The target was a DUF2849 domain-containing protein from Pseudomonadota.

Target sequence: MAQQNHGPQMLTANRLRDGDVLYRKGSGWVLALAEGDVYADQASADAALAAAQAETVRNEFVAPYLFEVRVANGVITPVKEREIIRAAGPTVRADLGKQAGMVNV

Starting minibinder sequence: SKSVKEFVQEMIATLWDLIRKIRPGSKNFEEEIEELKEIKRSLSPNGYRVISIIREAIYLMKEFRSGEVSAEEAERELKRLIEEGKELLQ

Predicted starting complex, target first:
């Protein structure tokens, strides 16, 4: 029973080998927040989370969870500061930002 | 119910989140500390090795907050604890 409609949500986890922040896209992962899937309703968000949780047995990524975002003018912004910090994440080169595209986990 | 290995995975993720906060010098990591405490409570009295790692991490963050250890030293120690956690997954 839903107590309240959440706003749009995304799914994140940490890659086990190096701790990089991952965002769910399809059945895979991307490093850039802007490339991740945004789930508009709770049913699709919950289904994505359950699928990712089942995959953690492979020890490739850990601790998947949903978080709220705002989408305005095509820009995705996490609601909580913790998630903003995670999205900004360090890279191997500070001047490159996060790498685009699907990643190996 | 959550297994010990699932708790280890959550602990490792939280330790990485601590690193992300201390690199720029933030001392605002209360959420991460509470997550570690919840894992410890959920495992107690079992999971001695996981609980030990968590206690070291919490103490280390107190030392970082007080200025007794640098961000660089704290990150190095958190990475060591992450590697100990990974050994528990094998």
């Amino acid at each position: 029973m839903a107590q309240q409609n959440h706003g749009p949500q995304m799914l994140t986890a940490n890659r086990l080998r190096d701790g990089d922040v991952l965002y769910r896209k399809g059945s895979g992962w991307v490093l850039a927040l802007a490339e991740g899937d945004v789930y508009a309703d709770q049913a699709s968000a919950d289904a994505a989370l359950a699928a990712a949780q089942a995959e953690t047995v492979r020890n490739e990524f850990v601790a998947p969870y949903l978080f709220e975002v705002r989408v305005a003018n095509g820009v995705i912004t996490p609601v909580k500061e913790r998630e903003i910090i995670r999205a900004a994440g360090p890279t191997v080169r500070a001047d490159l930002g996060k790498q685009a595209g699907m990643v190996n986990v | 119910s959550k297994s010990v290995k699932e708790f280890v995975q959550e602990m490792i993720a939280t330790l990485w989140d601590l690193i992300r906060k201390i690199r720029p010098g933030s001392k605002n990591f209360e959420e991460e500390i509470e997550e570690l405490k919840e894992i410890k409570r959920s495992l107690s009295p079992n999971g001695y090795r996981v609980i030990s790692i968590i206690r070291e991490a919490i103490y280390l963050m107190k030392e970082f907050r007080s200025g007794e250890v640098s961000a660089e030293e704290a990150e190095r120690e958190l990475k060591r604890l992450i590697e100990e956690g990974k050994e528990l997954l094998q």

All structures and binding effects here were predicted by computation, and none was measured in an experiment.

## Mutant 1: p.Trp16Phe

Trp16, on the binder's first helix, lay against the target's Asp18 and Gly19. Placed in the starting design, p.Trp16Phe seemed favorable to predicted binding. Phe16 kept the same partners, and binder Lys21 gained contact with target Ile85. Glycine leaves the backbone exposed for a flat ring to rest on, and the smaller ring may have fitted there more easily. This mutant became the current lead.

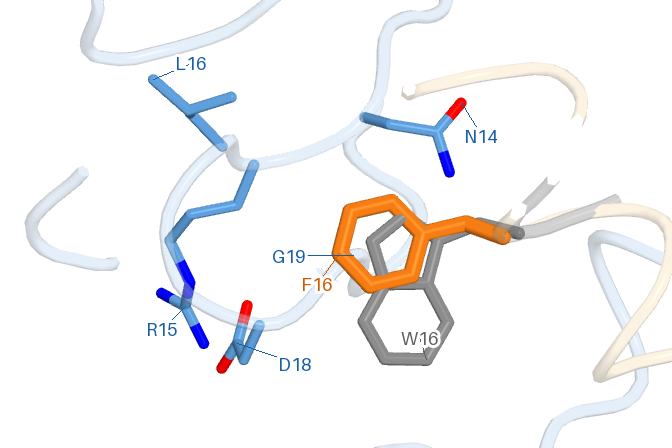
The p.Trp16Phe edit near target Asn14, Leu16, Asp18 and Gly19, with the old side chain gray, the new one orange and target residues blue. These views use one predicted model apiece and draw its polar contacts as dashes; a bond that most other predictions lack is treated as absent in the text.

## Mutant 2: p.Ala13Tyr

Ala13, also on the first helix, touched target Asn14. Bearing p.Ala13Tyr, the binder was predicted to bind much less strongly than the current lead. No reliable bound arrangement emerged, so the new contacts were unknown. A tyrosine ring probably needed more room than this position offered.

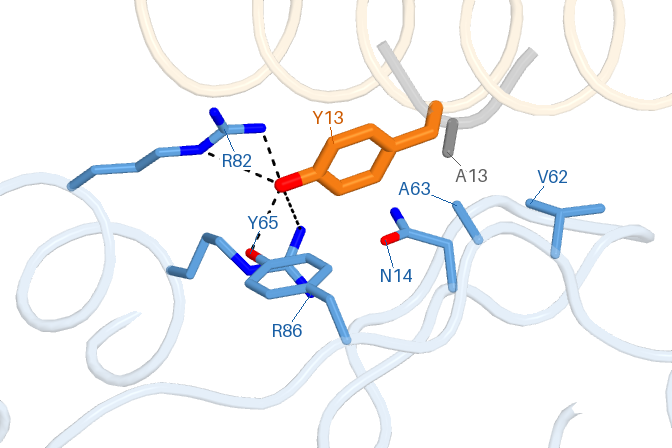
The p.Ala13Tyr edit with target Asn14, Val62, Tyr65, Arg82 and Arg86.

## Mutant 3: p.Glu32Ala

Glu32, on the binder's second helix, had formed a salt bridge with target Arg82 at the start, but only grazed it in the current lead. In this binder, p.Glu32Ala sharply reduced modelled binding. Ala32 made no lasting target contact, while binder Lys21 left target Ile85 and sat near the similarly charged Arg82. The acid may have helped offset these positive charges even without close contact.

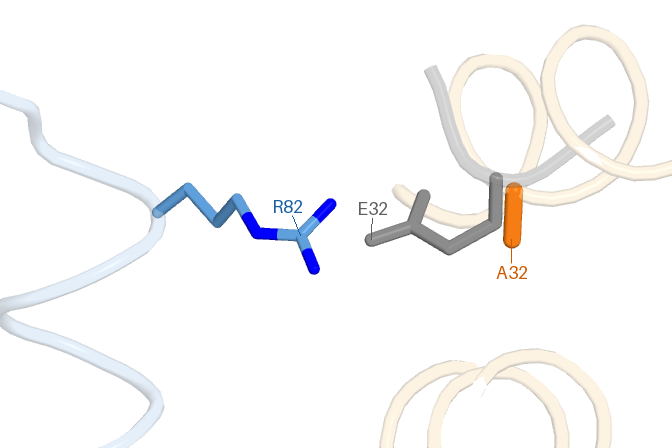
The p.Glu32Ala edit beside target Arg82.

## Mutant 4: p.Gln9Thr

From the first helix, binder Gln9 hydrogen-bonded to target Asn59 and the backbone of Thr56, and rested against Val62. The predicted effect of p.Gln9Thr was strongly unfavorable for binding. Thr9 retained only the Val62 contact. Threonine can form hydrogen bonds, but was probably too short to reach the partners of the glutamine amide.

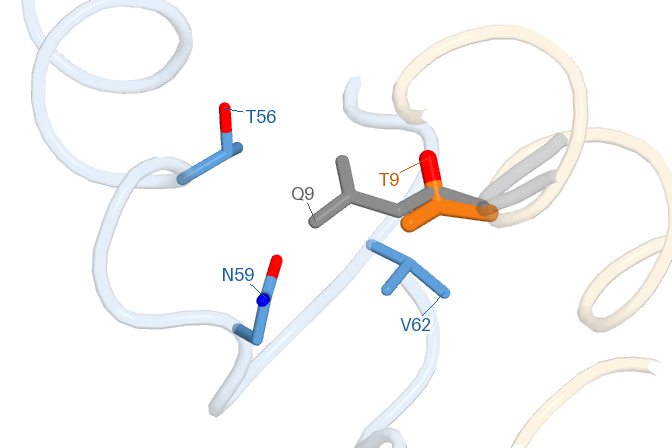
The p.Gln9Thr edit with target Thr56, Asn59 and Val62.

## Mutant 5: p.Phe16Lys

The ring of binder Phe16 covered target Asp18 and Gly19. In the computations, p.Phe16Lys was predicted to weaken binding greatly. The mutant could not be placed on the target with confidence. Although lysine might in principle pair with Asp18, a flexible, charged chain was probably a poor replacement for a broad, flat surface.

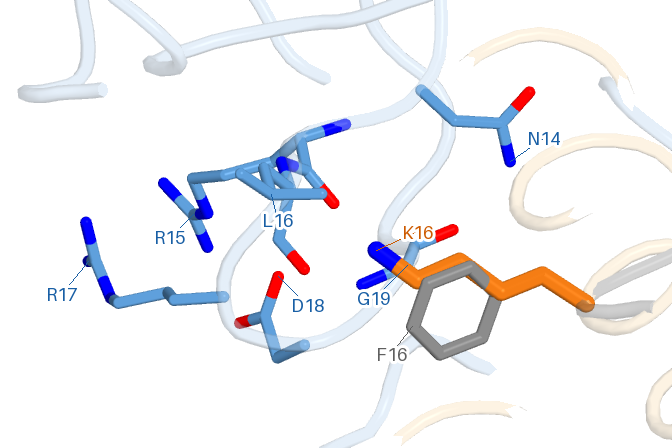
The p.Phe16Lys edit laid onto the earlier design's pose, with target Asn14 through Gly19.

## Mutant 6: p.Phe16Leu

This edit put a branched, nonpolar side chain in place of the binder ring lying on target Asp18 and Gly19. Introduced into the current lead, p.Phe16Leu appeared highly unfavorable to predicted binding. Again the model found no dependable pose. Taken with the tryptophan and lysine results, this suggested that the site needed an aromatic face and that hydrophobicity alone was insufficient.

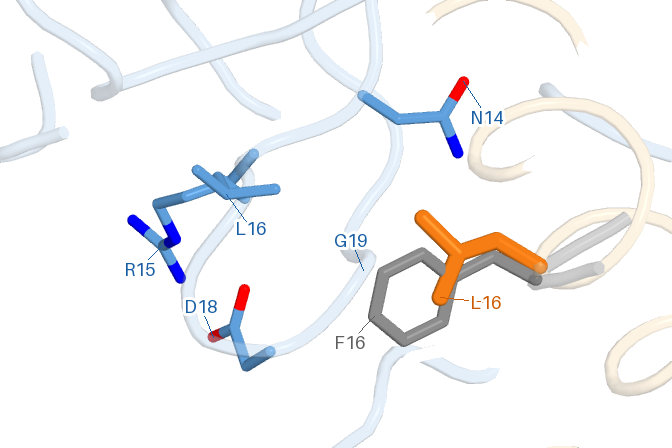
The p.Phe16Leu edit near target Asn14, Leu16, Asp18 and Gly19.

## Mutant 7: p.Gln9Glu

Here an acid of nearly identical shape replaced binder Gln9, which bonded to target Thr56 and Asn59 and touched Val62. With p.Gln9Glu, the binder was expected to hold the target far less strongly. Glu9 stayed against Val62 but lost the hydrogen bonds. Glutamate has the reach that threonine lacked, yet its charged end cannot donate a hydrogen bond, so the position seemed to need both length and an amide.

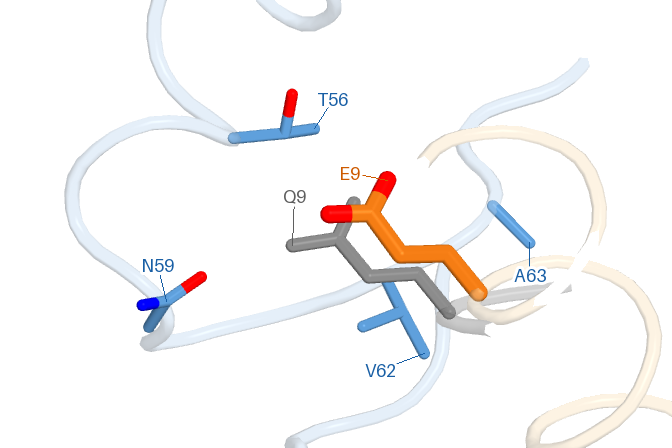
The p.Gln9Glu edit with target Thr56, Asn59, Val62 and Ala63.

## Mutant 8: p.Ile12Leu

Ile12, on the binder's first helix, made a nonpolar contact with target Leu16. In this design, p.Ile12Leu cut computed binding substantially. Leu12 only brushed that target leucine, and binder Lys21 lost contact with target Ile85. Since the two isomers differ only in where they branch, the shape of isoleucine probably mattered to the fit.

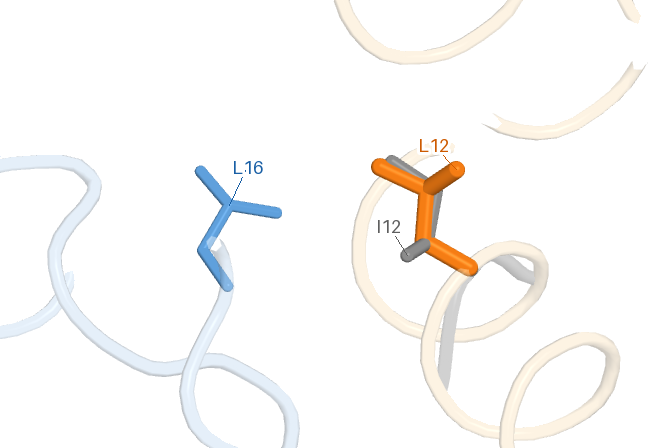
The p.Ile12Leu edit beside target Leu16.

## Mutant 9: p.Glu10Met

Binder Glu10, on the first helix, was in marginal contact with target Ala63. For p.Glu10Met, the modelled effect on binding was unfavorable. Met10 found no consistent partner on the target. So small a contact change did not explain the decline, although losing a negative charge near an arginine-rich surface may have contributed.

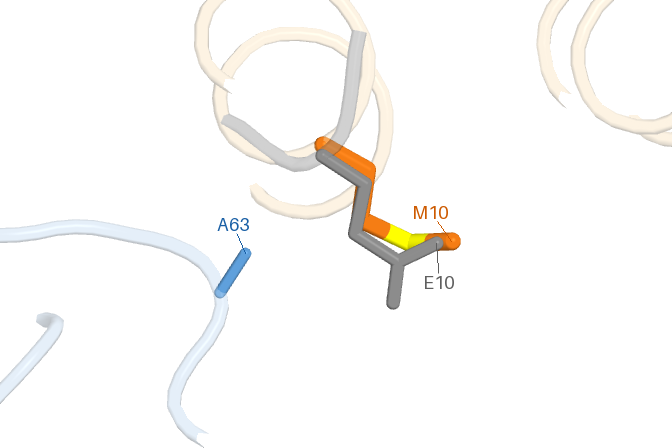
The p.Glu10Met edit beside target Ala63.

## Mutant 10: p.Asp17Asn

Asp17, on the binder's first helix, formed salt bridges with target Arg82 and Arg86. The p.Asp17Asn edit was predicted to strengthen binding. Asn17 gave up the salt bridges but hydrogen-bonded to Arg86 and lay against it, and binder Arg20 no longer sat close to that arginine's positive charge. A neutral amide costs less to bury than a carboxylate, which may have outweighed the lost ion pairs. The current lead now carried p.Trp16Phe/p.Asp17Asn.

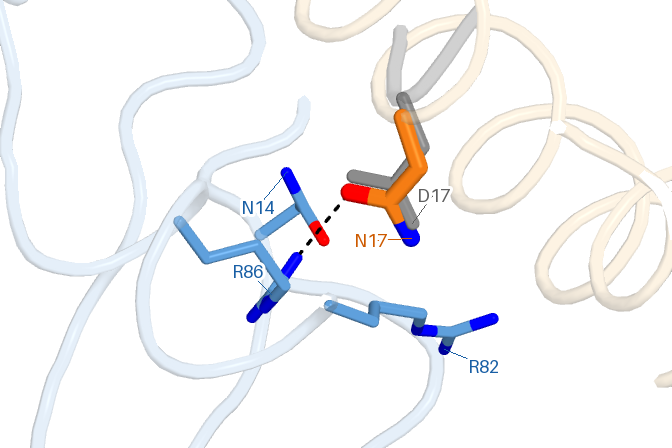
The p.Asp17Asn edit with target Asn14, Arg82 and Arg86.

## Mutant 11: p.Arg23Lys

Arg23, at the end of the binder's first helix, had no persistent contact with the target. Added to the current lead, p.Arg23Lys looked unfavorable to predicted binding. Lys23 had no regular partner either, but binder Arg20 was again close to target Arg86. That repulsion may have accounted for the loss, though how the edit brought it about was unclear.

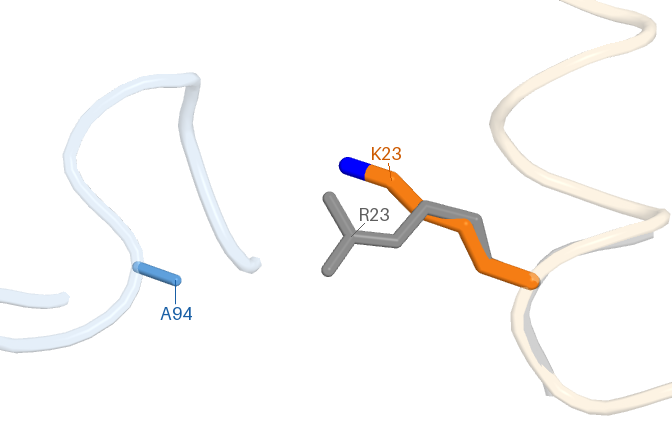
The p.Arg23Lys edit with target Ala94.

## Mutant 12: p.Ala71Pro

Ala71 sat at the start of the binder's fourth helix, clear of the target. Carrying p.Ala71Pro, the binder was predicted to bind with about the same strength. Pro71 also stayed out of the interface. Proline is often tolerated in the first turn of a helix, which may be why it cost little. The edit was not kept.

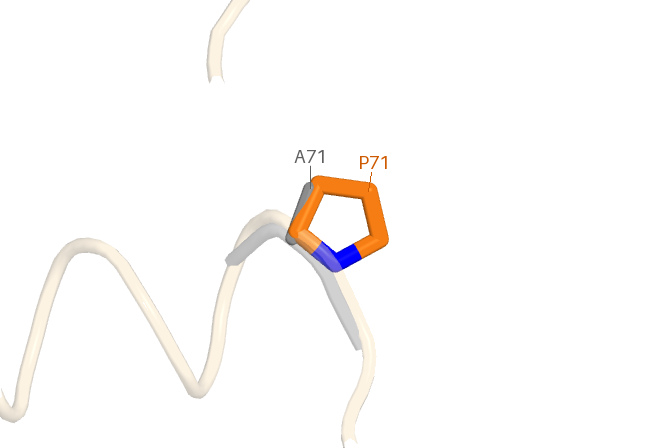
The p.Ala71Pro edit, with no target residue close enough to be drawn.

## Mutant 13: p.Gln9Glu

This edit was repeated in the lead containing Asn17, where binder Gln9 still bonded to target Thr56 and Asn59 and touched Val62. In this binder, p.Gln9Glu markedly reduced predicted binding. As before, only the Val62 contact survived. The same result in both backgrounds supported the inference that the amide's hydrogen bonds anchored this end of the helix.

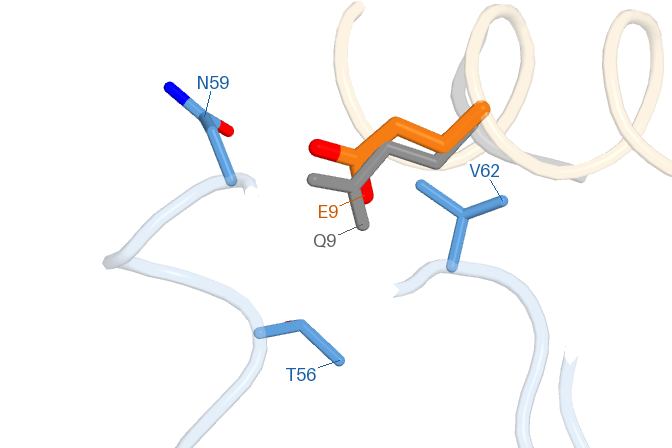
The p.Gln9Glu edit with target Thr56, Asn59 and Val62.

## Mutant 14: p.Leu89Tyr

Leu89, near the end of the binder's fourth helix, nestled against target Leu16. The computed effect of p.Leu89Tyr was very unfavorable for binding. The position of the mutant on the target was too uncertain to assign contacts. A longer, rigid ring with a polar tip may have crowded the spot where binder Leu89 and Ile12 both met the target leucine.

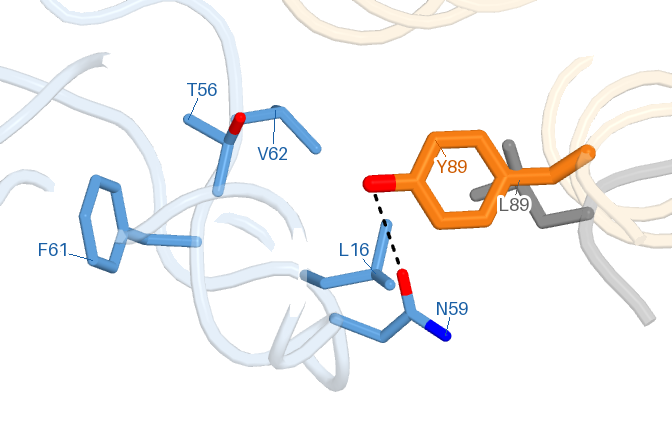
The p.Leu89Tyr edit with target Leu16, Thr56, Asn59, Phe61 and Val62.

## Mutant 15: p.Arg20Ile

Binder Arg20, on the first helix, hydrogen-bonded to the backbone of target Gly19 and touched Val21 and Arg86. In the models, p.Arg20Ile was predicted to improve binding. Ile20 kept only the Arg86 contact. Binder Phe16 now also reached target Asn14 and Leu16, while binder Ala13 lost touch with Asn14.

Removing a positive charge beside Arg86 and seating the ring more fully probably more than repaid the lost hydrogen bond. The edit joined the current lead.

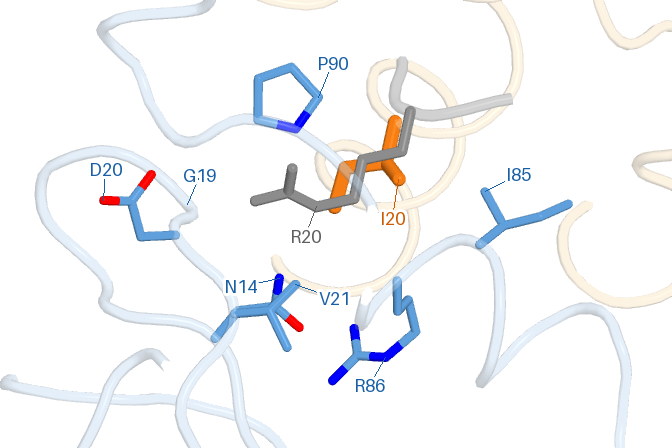
The p.Arg20Ile edit with target Asn14, Gly19, Val21, Ile85 and Arg86.

## Mutant 16: p.Lys5Leu

Lys5, early in the binder's first helix, did not engage the target. Placed in the current lead, p.Lys5Leu seemed inconsequential for predicted binding. Leu5 likewise made no stable contact, so its nonpolar surface apparently had nothing on the target to cover. The lead stayed as it was.

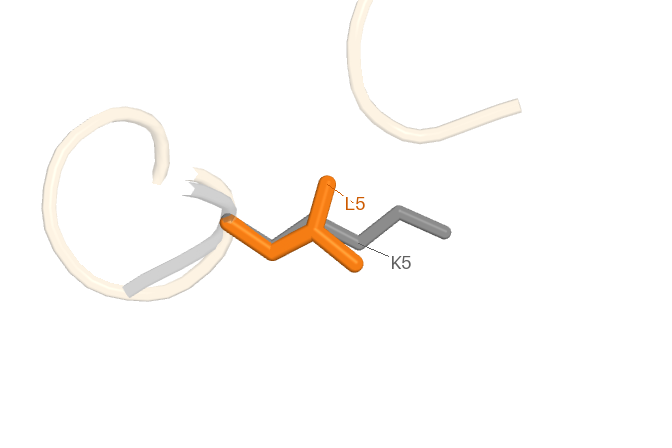
The p.Lys5Leu edit, with no target residue near enough to be shown.

## Mutant 17: p.Arg23Lys

In the lead containing Ile20, binder Arg23 lightly touched target Pro90 and Thr91. Bearing p.Arg23Lys this time, the binder had essentially unchanged predicted affinity. Lys23 settled against Pro90 while binder Phe16 lost target Asn14, changes that may have offset each other. The earlier penalty for this edit may have depended on Arg20, which was no longer present to repel target Arg86. The edit was not carried forward.

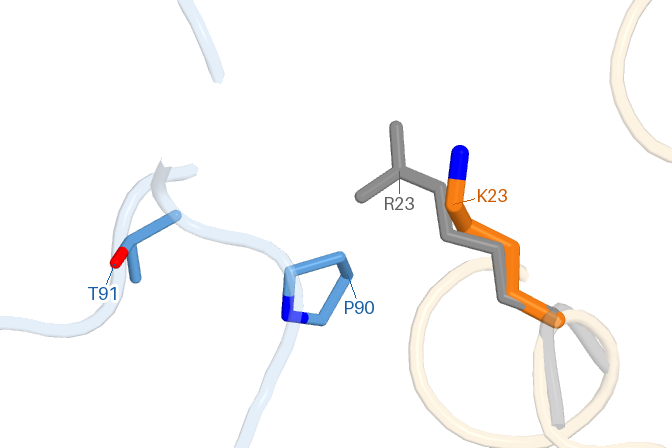
The p.Arg23Lys edit with target Pro90 and Thr91.

## The resulting design

The best design was mutant 15, carrying p.Trp16Phe/p.Asp17Asn/p.Arg20Ile. It was predicted to bind far better than the starting design, and its interface was modelled with confidence.

Final sequence: SKSVKEFVQEMIATLFNLIIKIRPGSKNFEEEIEELKEIKRSLSPNGYRVISIIREAIYLMKEFRSGEVSAEEAERELKRLIEEGKELLQ

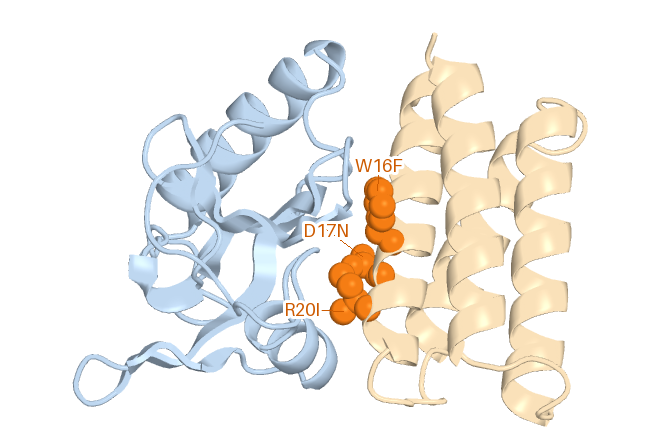
The whole final complex, with the target pale blue, the binder pale orange and side chains that differ from the start as orange spheres.

## What the target wanted from a binder

The predictions favored an interface carried mainly by the binder's first helix. Position 9 called for glutamine, whose long, neutral amide reached target Thr56 and Asn59. Position 16 called for an aromatic ring over target Asn14, Leu16, Asp18 and Gly19, with phenylalanine ahead of tryptophan. Binder Ile12 and Leu89 supplied aliphatic contacts to target Leu16. Binder Lys86 hydrogen-bonded to the backbone of target Leu16 and Arg17, but was never varied.

The target's arginines appeared to have different preferences. Against Arg86, the models favored neutral partners, asparagine at binder position 17 and isoleucine at 20. Arg82 formed salt bridges with binder Glu32 and Glu35 and touched Glu31, while binder Lys21 lay along target Arg82 and Ile85. Of these second-helix acids, only Glu32 was tested.

The predictions argued against a short or acidic residue at binder position 9, a nonaromatic one at 16, bulky tyrosine at 13 or 89, and even the modest change to leucine at 12. They also disfavored losing the glutamate at 32 or, less severely, at 10, and placing positive charge beside target Arg86. The edits at positions 5 and 71, away from the interface, brought no predicted gain.